An exposed β-strand edge beside an alanine-rich helix poses a mixed chemical problem: backbone groups need well-aligned hydrogen-bond partners, while small nonpolar side chains offer only shallow relief, bordered by charges. Here that surface belongs to a sulfurtransferase TusA family protein, and the binder is a nanobody. Every structure and binding outcome described below is computed, not measured.

Target sequence: MVRHIVDARGSFCPGPITELIKTYRKAQTGDEIELLATDPAAKSDVAAWAAKSKNEVVEVKDEEGYIKIVIRVLSKGS

Starting nanobody: QVQLVESGGGVVQTGDSLMLSCTVSGHISSDYANGWFRQTPRKQREFVAAITSSDGITIYGNSVKGRFTVSRDNAKNMVYLRMNSLKPEDTAVYFCAVFALGGALSRTPNLYDYWGQGTQVTVSS

In silico complex, binder last:
Amino acid sequence: MVRHIVDARGSFCPGPITELIKTYRKAQTGDEIELLATDPAAKSDVAAWAAKSKNEVVEVKDEEGYIKIVIRVLSKGS
Amino acid sequence: QVQLVESGGGVVQTGDSLMLSCTVSGHISSDYANGWFRQTPRKQREFVAAITSSDGITIYGNSVKGRFTVSRDNAKNMVYLRMNSLKPEDTAVYFCAVFALGGALSRTPNLYDYWGQGTQVTVSS
Repeated sequence: MVRHIVDARGSFCPGPITELIKTYRKAQTGDEIELLATDPAAKSDVAAWAAKSKNEVVEVKDEEGYIKIVIRVLSKGS
Repeated sequence: QVQLVESGGGVVQTGDSLMLSCTVSGHISSDYANGWFRQTPRKQREFVAAITSSDGITIYGNSVKGRFTVSRDNAKNMVYLRMNSLKPEDTAVYFCAVFALGGALSRTPNLYDYWGQGTQVTVSS
């Protein structure tokens, strides 16, 4: 299991979700993707993406000035 | 106000089956996931199963995979946990919960927004 870190702080929609998806394409089932984001839309965008892509939200943490969202890869689009 | 009420717990024998139900009432303004968790007196709350409200996608805890099945009845807004091949290790208080974030699934209990009071399941040898 590998944790991929995506630092998208300073990016605006659709930047954070786009970078997450690029990383997801390289990830394997069982890997985690940690997204750091400042865009207020990132939390809802990532959650909606995780729901549609059938992947898991593992962590949502409000830090000082940004949010950390961790996704576990359960499914790779065939 | 969202309320969750579990039912169907009880005392059964090793190898038996049991079905738990959870009635979800109130308004949830987003797509969500229903989760089942369980707790024994000396352990942290353990993830059992989860299912999405929209398309019925499921995940299971490793200790129950292949034995338990989570399902939904969307018309009745009910969630079920069918437990087959029960073992003494399955003895616990079982909780129904809701994770209301865009329909996403999670095994992480701290992310869940609403919780039921729990129902006791006891599996005798």

Numbering is sequential along each chain, with no antibody scheme applied. In the starting model, the binder's CDR3 runs along target residues E56 to V58 and reaches the helix at K43 and A47, while CDR2 meets target K54. Each round alters the reference, meaning the best design so far. Changes always refer to the binder.

## Round 1: G102Y

G102, in CDR3, only grazes target A47, A48 and A51. Compared with the reference, the binder carrying G102Y shows a predicted loss of affinity. No reliable binding arrangement emerges, so the tyrosine's contacts are unknown. Its large, hydroxyl-tipped ring may fit the helix poorly in this version of the loop.

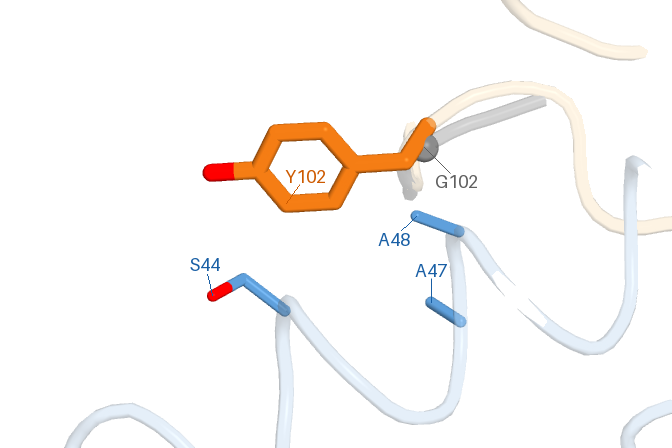
G102Y near target S44, A47 and A48, with the old side chain gray, the new one orange and target residues blue. These views use one predicted model apiece and draw its polar contacts as dashes; a bond that most other predictions lack is treated as absent in the text.

## Round 2: I57S/F99V/R107F

I57 in CDR2 rests against target K54, and F99 in CDR3 against target V57. R107 lies along target E56, forming a salt bridge and a backbone hydrogen bond, though it also approaches the positive target R72. The variant looks like a far worse binder in the prediction, with no dependable placement. Lost nonpolar surface and the lost charge pair are both plausible causes.

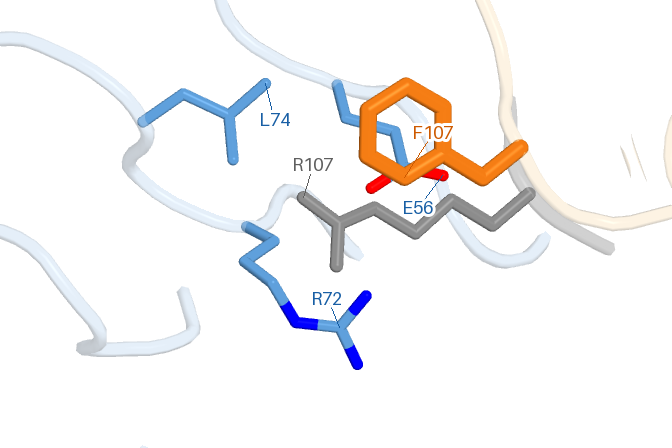
R107F beside target E56, R72 and L74.

## Round 3: F99L/T108N

F99 touches target V57, and T108 hydrogen-bonds to the backbone of target V58. F99L/T108N leaves the nanobody a stronger predicted binder and becomes the reference. N108 preserves the hydrogen bond, but L99 has no persistent contact. Binder L101 also loses target K43, and binder A104 loses target A47. These contacts do not explain the gain, and neither change is isolated.

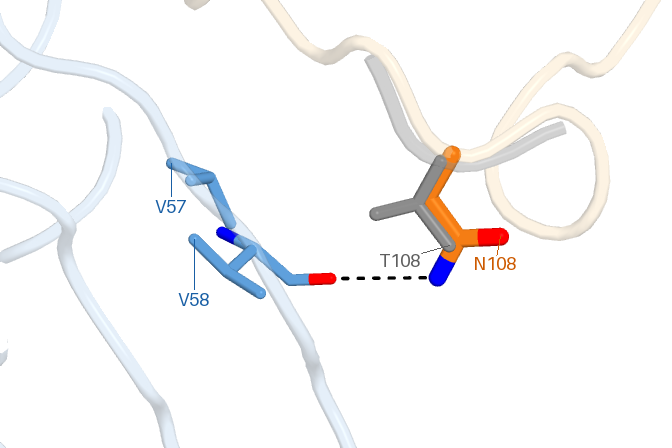
T108N beside target V57 and V58.

## Round 4: D55L/A104F/N108D

D55 in CDR2 brushes target K54, A104 sits against target V57, and N108 bonds to the target V58 backbone. The modelled interaction loses much strength against the reference, and no credible complex forms. Phenylalanine may crowd the strand, while aspartate, unlike asparagine, cannot donate a side-chain hydrogen bond.

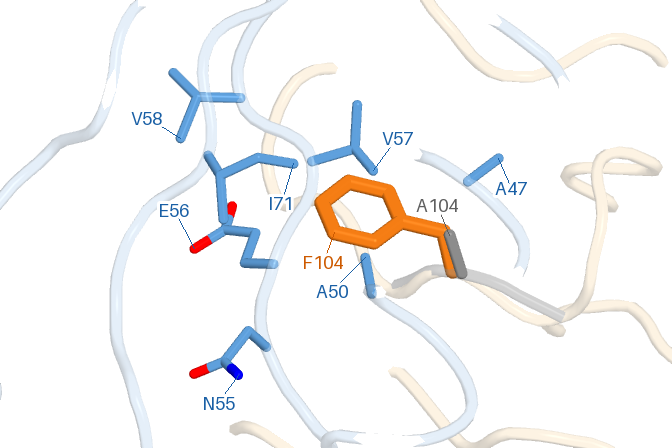
A104F overlaid on the earlier design's pose, among target A47, A50, N55 to V58 and I71.

## Round 5: D55W/R107H/L111W

D55 lies lightly against target K54, R107 pairs with target E56, and L111 in CDR3 covers target V57 and V60. This sequence is predicted to bind far more loosely, without a settled position. Histidine is short and mostly neutral, a poor substitute in a salt bridge, though either bulky tryptophan could also be responsible.

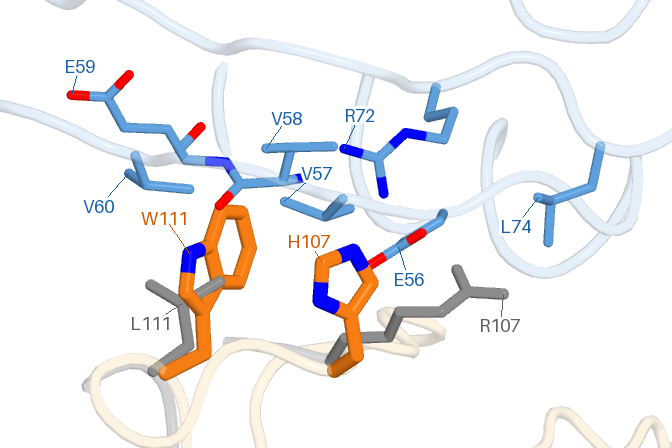
L111W and R107H overlaid on the earlier design's pose, near target E56 to V60, R72 and L74.

## Round 6: G103Q/A104W

G103 skims target A51, and its neighbor A104 contacts target V57. Relative to the reference, G103Q/A104W shows a large loss of computed affinity. The prediction cannot place the binder with assurance. Both changes add bulk where the loop passes close to the target, which suggests crowding.

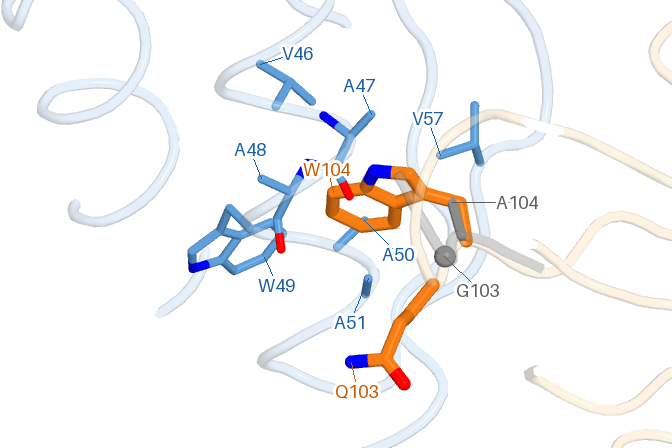
A104W and G103Q overlaid on the earlier design's pose, near target V46 to A51 and V57.

## Round 7: G102M/S106N/R107K

G102 grazes target A47 and A51, S106 hydrogen-bonds to the target V57 backbone, and R107 engages target E56. The modelled variant looks like a much worse binder, with no trustworthy arrangement. Lysine keeps the charge, so charge at 107 alone is insufficient in this combination. Asparagine might misalign the bond to the strand, but the three effects cannot be separated.

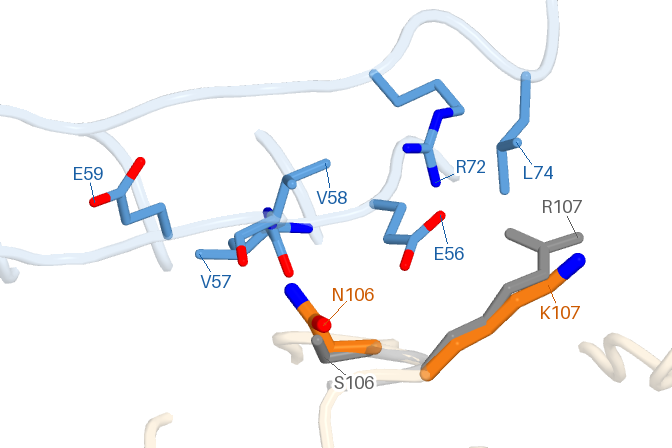
R107K and S106N overlaid on the earlier design's pose, near target E56 to E59, R72 and L74.

## Round 8: L101I/G103M/A104F

L101 lies against target A47 and V57, G103 skims target A51, and A104 meets target V57. The changes leave a far weaker predicted binder whose placement is unresolved. As in round 6, enlargement at 103 and 104 is suspect, although isoleucine's branching near the backbone could also distort the loop.

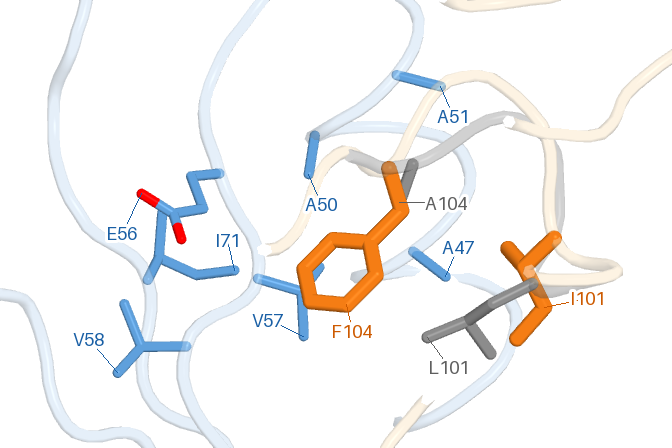
L101I and A104F overlaid on the earlier design's pose, near target A47, A50, A51, E56 to V58 and I71.

## Round 9: L105D

L105 forms a main-chain hydrogen bond with the backbone of target V57. The predicted interaction of L105D is much weaker than that of the reference, and no convincing complex remains. Aspartate could in principle make the same bond, but it favors strand geometry less than leucine and would bring negative charge near target E56.

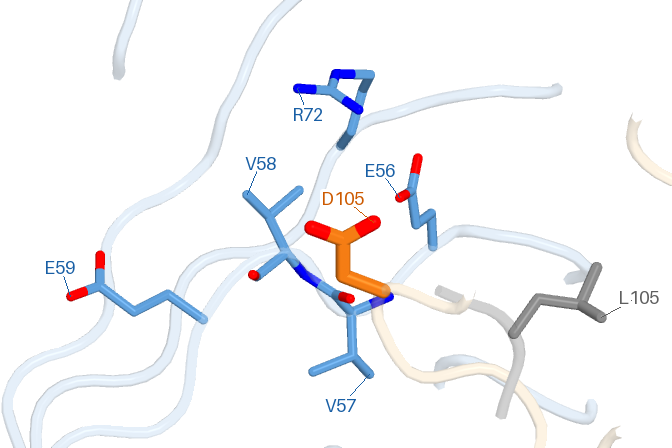
L105D overlaid on the earlier design's pose, near target E56 to E59 and R72.

## Round 10: G103A

G103 makes only glancing contact with target A51. The sequence containing G103A is expected to bind far more loosely, and its position becomes uncertain. Since a single methyl group has this effect, the loop probably needs either glycine's lack of bulk or its unusual backbone angles. That could also account for rounds 6 and 8.

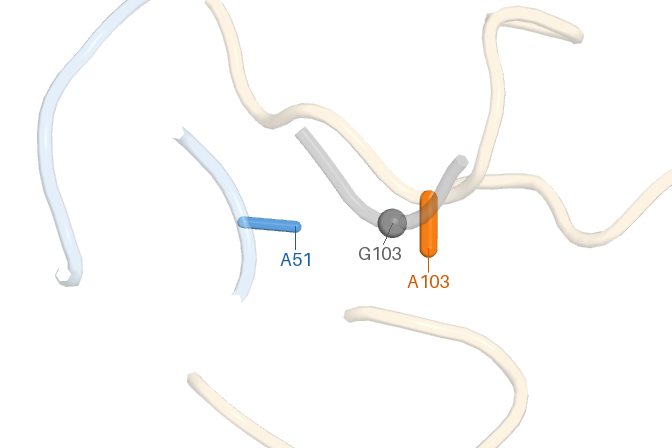
G103A beside target A51.

## Round 11: I57F

Binder I57 rests against target K54. Compared with the reference, the binder carrying I57F shows a large predicted gain in affinity, and it is carried forward. F57 keeps that contact and reaches target L74. In CDR3, L101 regains target K43 and L105 now leans on target E56. The ring probably bridges the lysine's hydrocarbon stem and the leucine, helping to seat the whole binder.

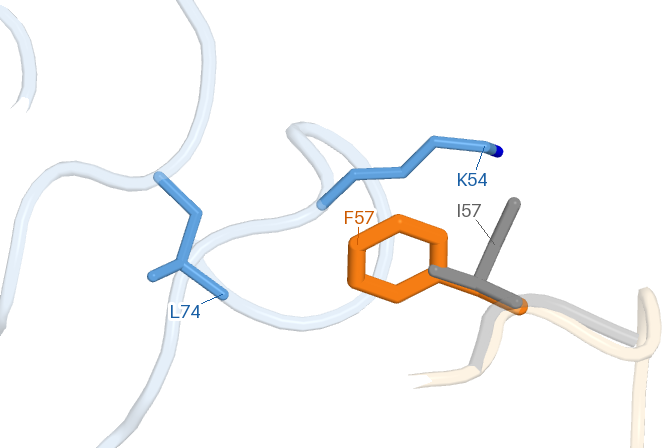
I57F beside target K54 and L74.

## Round 12: L101M/G102F/D113N

L101 touches target K43, A47 and V57, G102 grazes target A47, A48 and A51, and D113 in CDR3 has no lasting target contact. The variant looks like a better binder in the prediction and becomes the reference. M101 trades target V57 for V60, F102 lies across target S44, A47 and A48, and N113 still lacks a steady partner. Wider helix coverage is one possible cause, and removal of a negative charge is another. Unlike tyrosine in round 1, this ring is accommodated, perhaps because it lacks the hydroxyl or because the surrounding binder has changed.

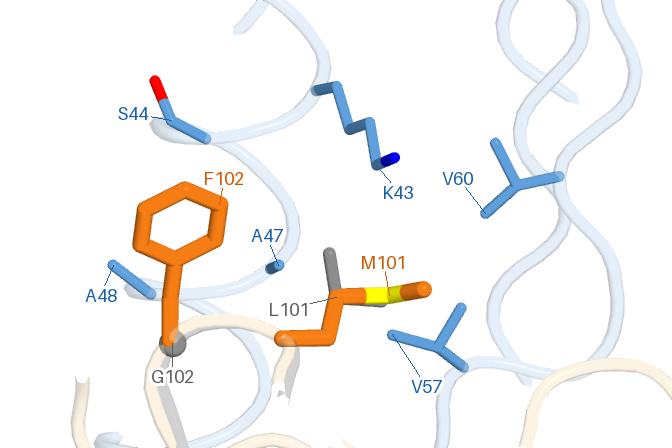
L101M and G102F among target K43, S44, A47, A48, V57 and V60.

## Round 13: F57L/S106R

F57 spans target K54 and L74, while S106 bonds to the target V57 backbone. F57L/S106R leaves a much weaker predicted binder with no well-defined placement. Leucine may fall short of the ring's reach, and arginine may be too long for serine's place against the strand. Either could suffice.

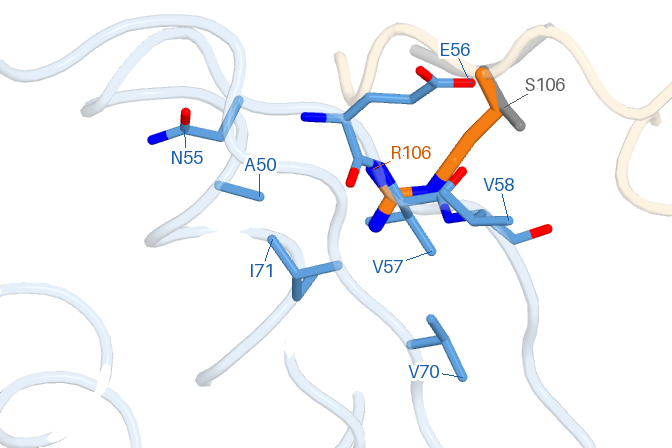
S106R overlaid on the earlier design's pose, near target A50, N55 to V58, V70 and I71.

## Round 14: M101L/F102G

M101 contacts target K43, A47 and V60, and F102 covers target S44, A47 and A48. The modelled interaction keeps roughly the strength of the reference, which is retained. L101 returns to target V57 in place of V60, and G102 again only grazes the helix. Undoing this pair costs little, so the extra coverage seems dispensable. The retained D113N may underlie the gain in round 12, although no direct contact explains how.

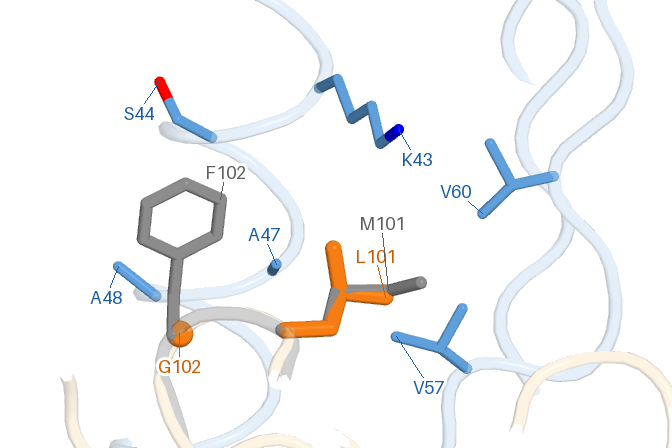
M101L and F102G among target K43, S44, A47, A48, V57 and V60.

## Round 15: L111Y

L111 sits against target V57 and V60. The sequence containing L111Y is predicted to bind far more loosely. Y111 shifts onto target E59 and hydrogen-bonds to the target V60 backbone, while binder N108 loses its bond to target V58. The new polar contact apparently cannot repay the lost valine packing and the disturbed bonding along the strand.

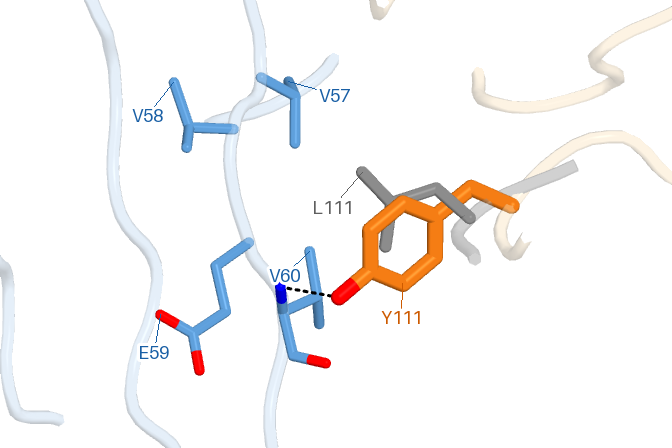
L111Y beside target V57, V58, E59 and V60.

## Round 16: F102N/A104L/L111Y

F102 covers target S44, A47 and A48, A104 contacts target A47 and V57, and L111 meets target V57 and V60. Against the reference, this binder shows a large loss of predicted affinity and cannot be reliably positioned. L111Y is already costly alone, so the result says little about the other changes, though leucine may crowd position 104.

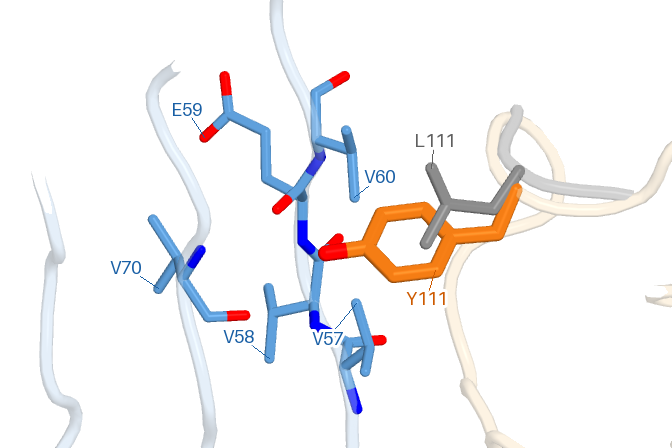
L111Y overlaid on the earlier design's pose, near target V57 to V60 and V70.

## Round 17: F57D/M101Y/N108S

F57 lies on target K54 and L74, M101 on target K43, A47 and V60, and N108 bonds to the target V58 backbone. The variant looks like a far worse binder in the model. D57 forms a salt bridge with target K54 but gives up L74, and binder L105 loses its packing against target E56. Y101 adds contact with target V57 and a bond to the target K43 backbone, while S108 keeps the strand bond. An exposed salt bridge probably replaces the ring poorly, though F57D is not isolated.

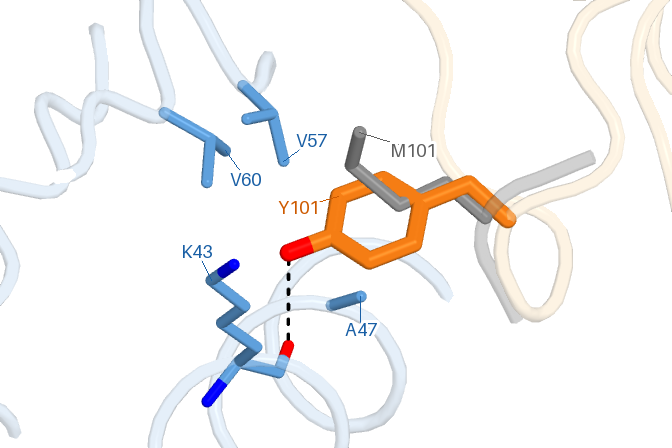
M101Y among target K43, A47, V57 and V60.

## Overall design and site preferences

The best design comes from round 12 and carries I57F/F99L/L101M/G102F/T108N/D113N. It is predicted to bind far better than the start, with a confidently modelled interface that includes a salt bridge from binder D55 to target K54.

Final nanobody: QVQLVESGGGVVQTGDSLMLSCTVSGHISSDYANGWFRQTPRKQREFVAAITSSDGFTIYGNSVKGRFTVSRDNAKNMVYLRMNSLKPEDTAVYFCAVLAMFGALSRNPNLYNYWGQGTQVTVSS

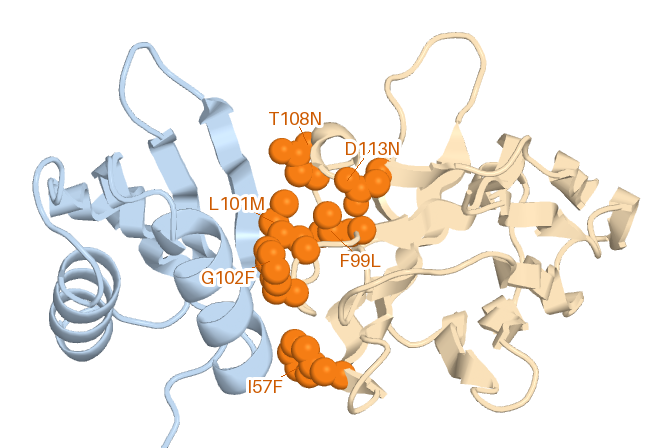
The whole final complex, with the target pale blue, the binder pale orange and side chains that differ from the start as orange spheres.

The predictions favor a CDR3 that follows the target strand closely: binder L105 and S106 bond to the V57 backbone, N108 bonds to the V58 backbone, and R107 pairs with E56. Serine at 106 and arginine at 107 are the cautious choices, although their replacements appear only in combinations.

Nonpolar contacts flank this core. The clearest predicted gain comes from phenylalanine at binder position 57, spanning target K54 and L74, and leucine at 111 suits target V57 and V60. Against the helix, methionine and phenylalanine at binder positions 101 and 102 do about as well as leucine and glycine. Glycine is favored at 103 and, less certainly, alanine at 104.

The predictions argue against even a methyl group at binder position 103, aspartate at 105, tyrosine at 111 and, in the starting loop, tyrosine at 102. They also disfavor giving up close nonpolar packing in exchange for exposed polar bonds.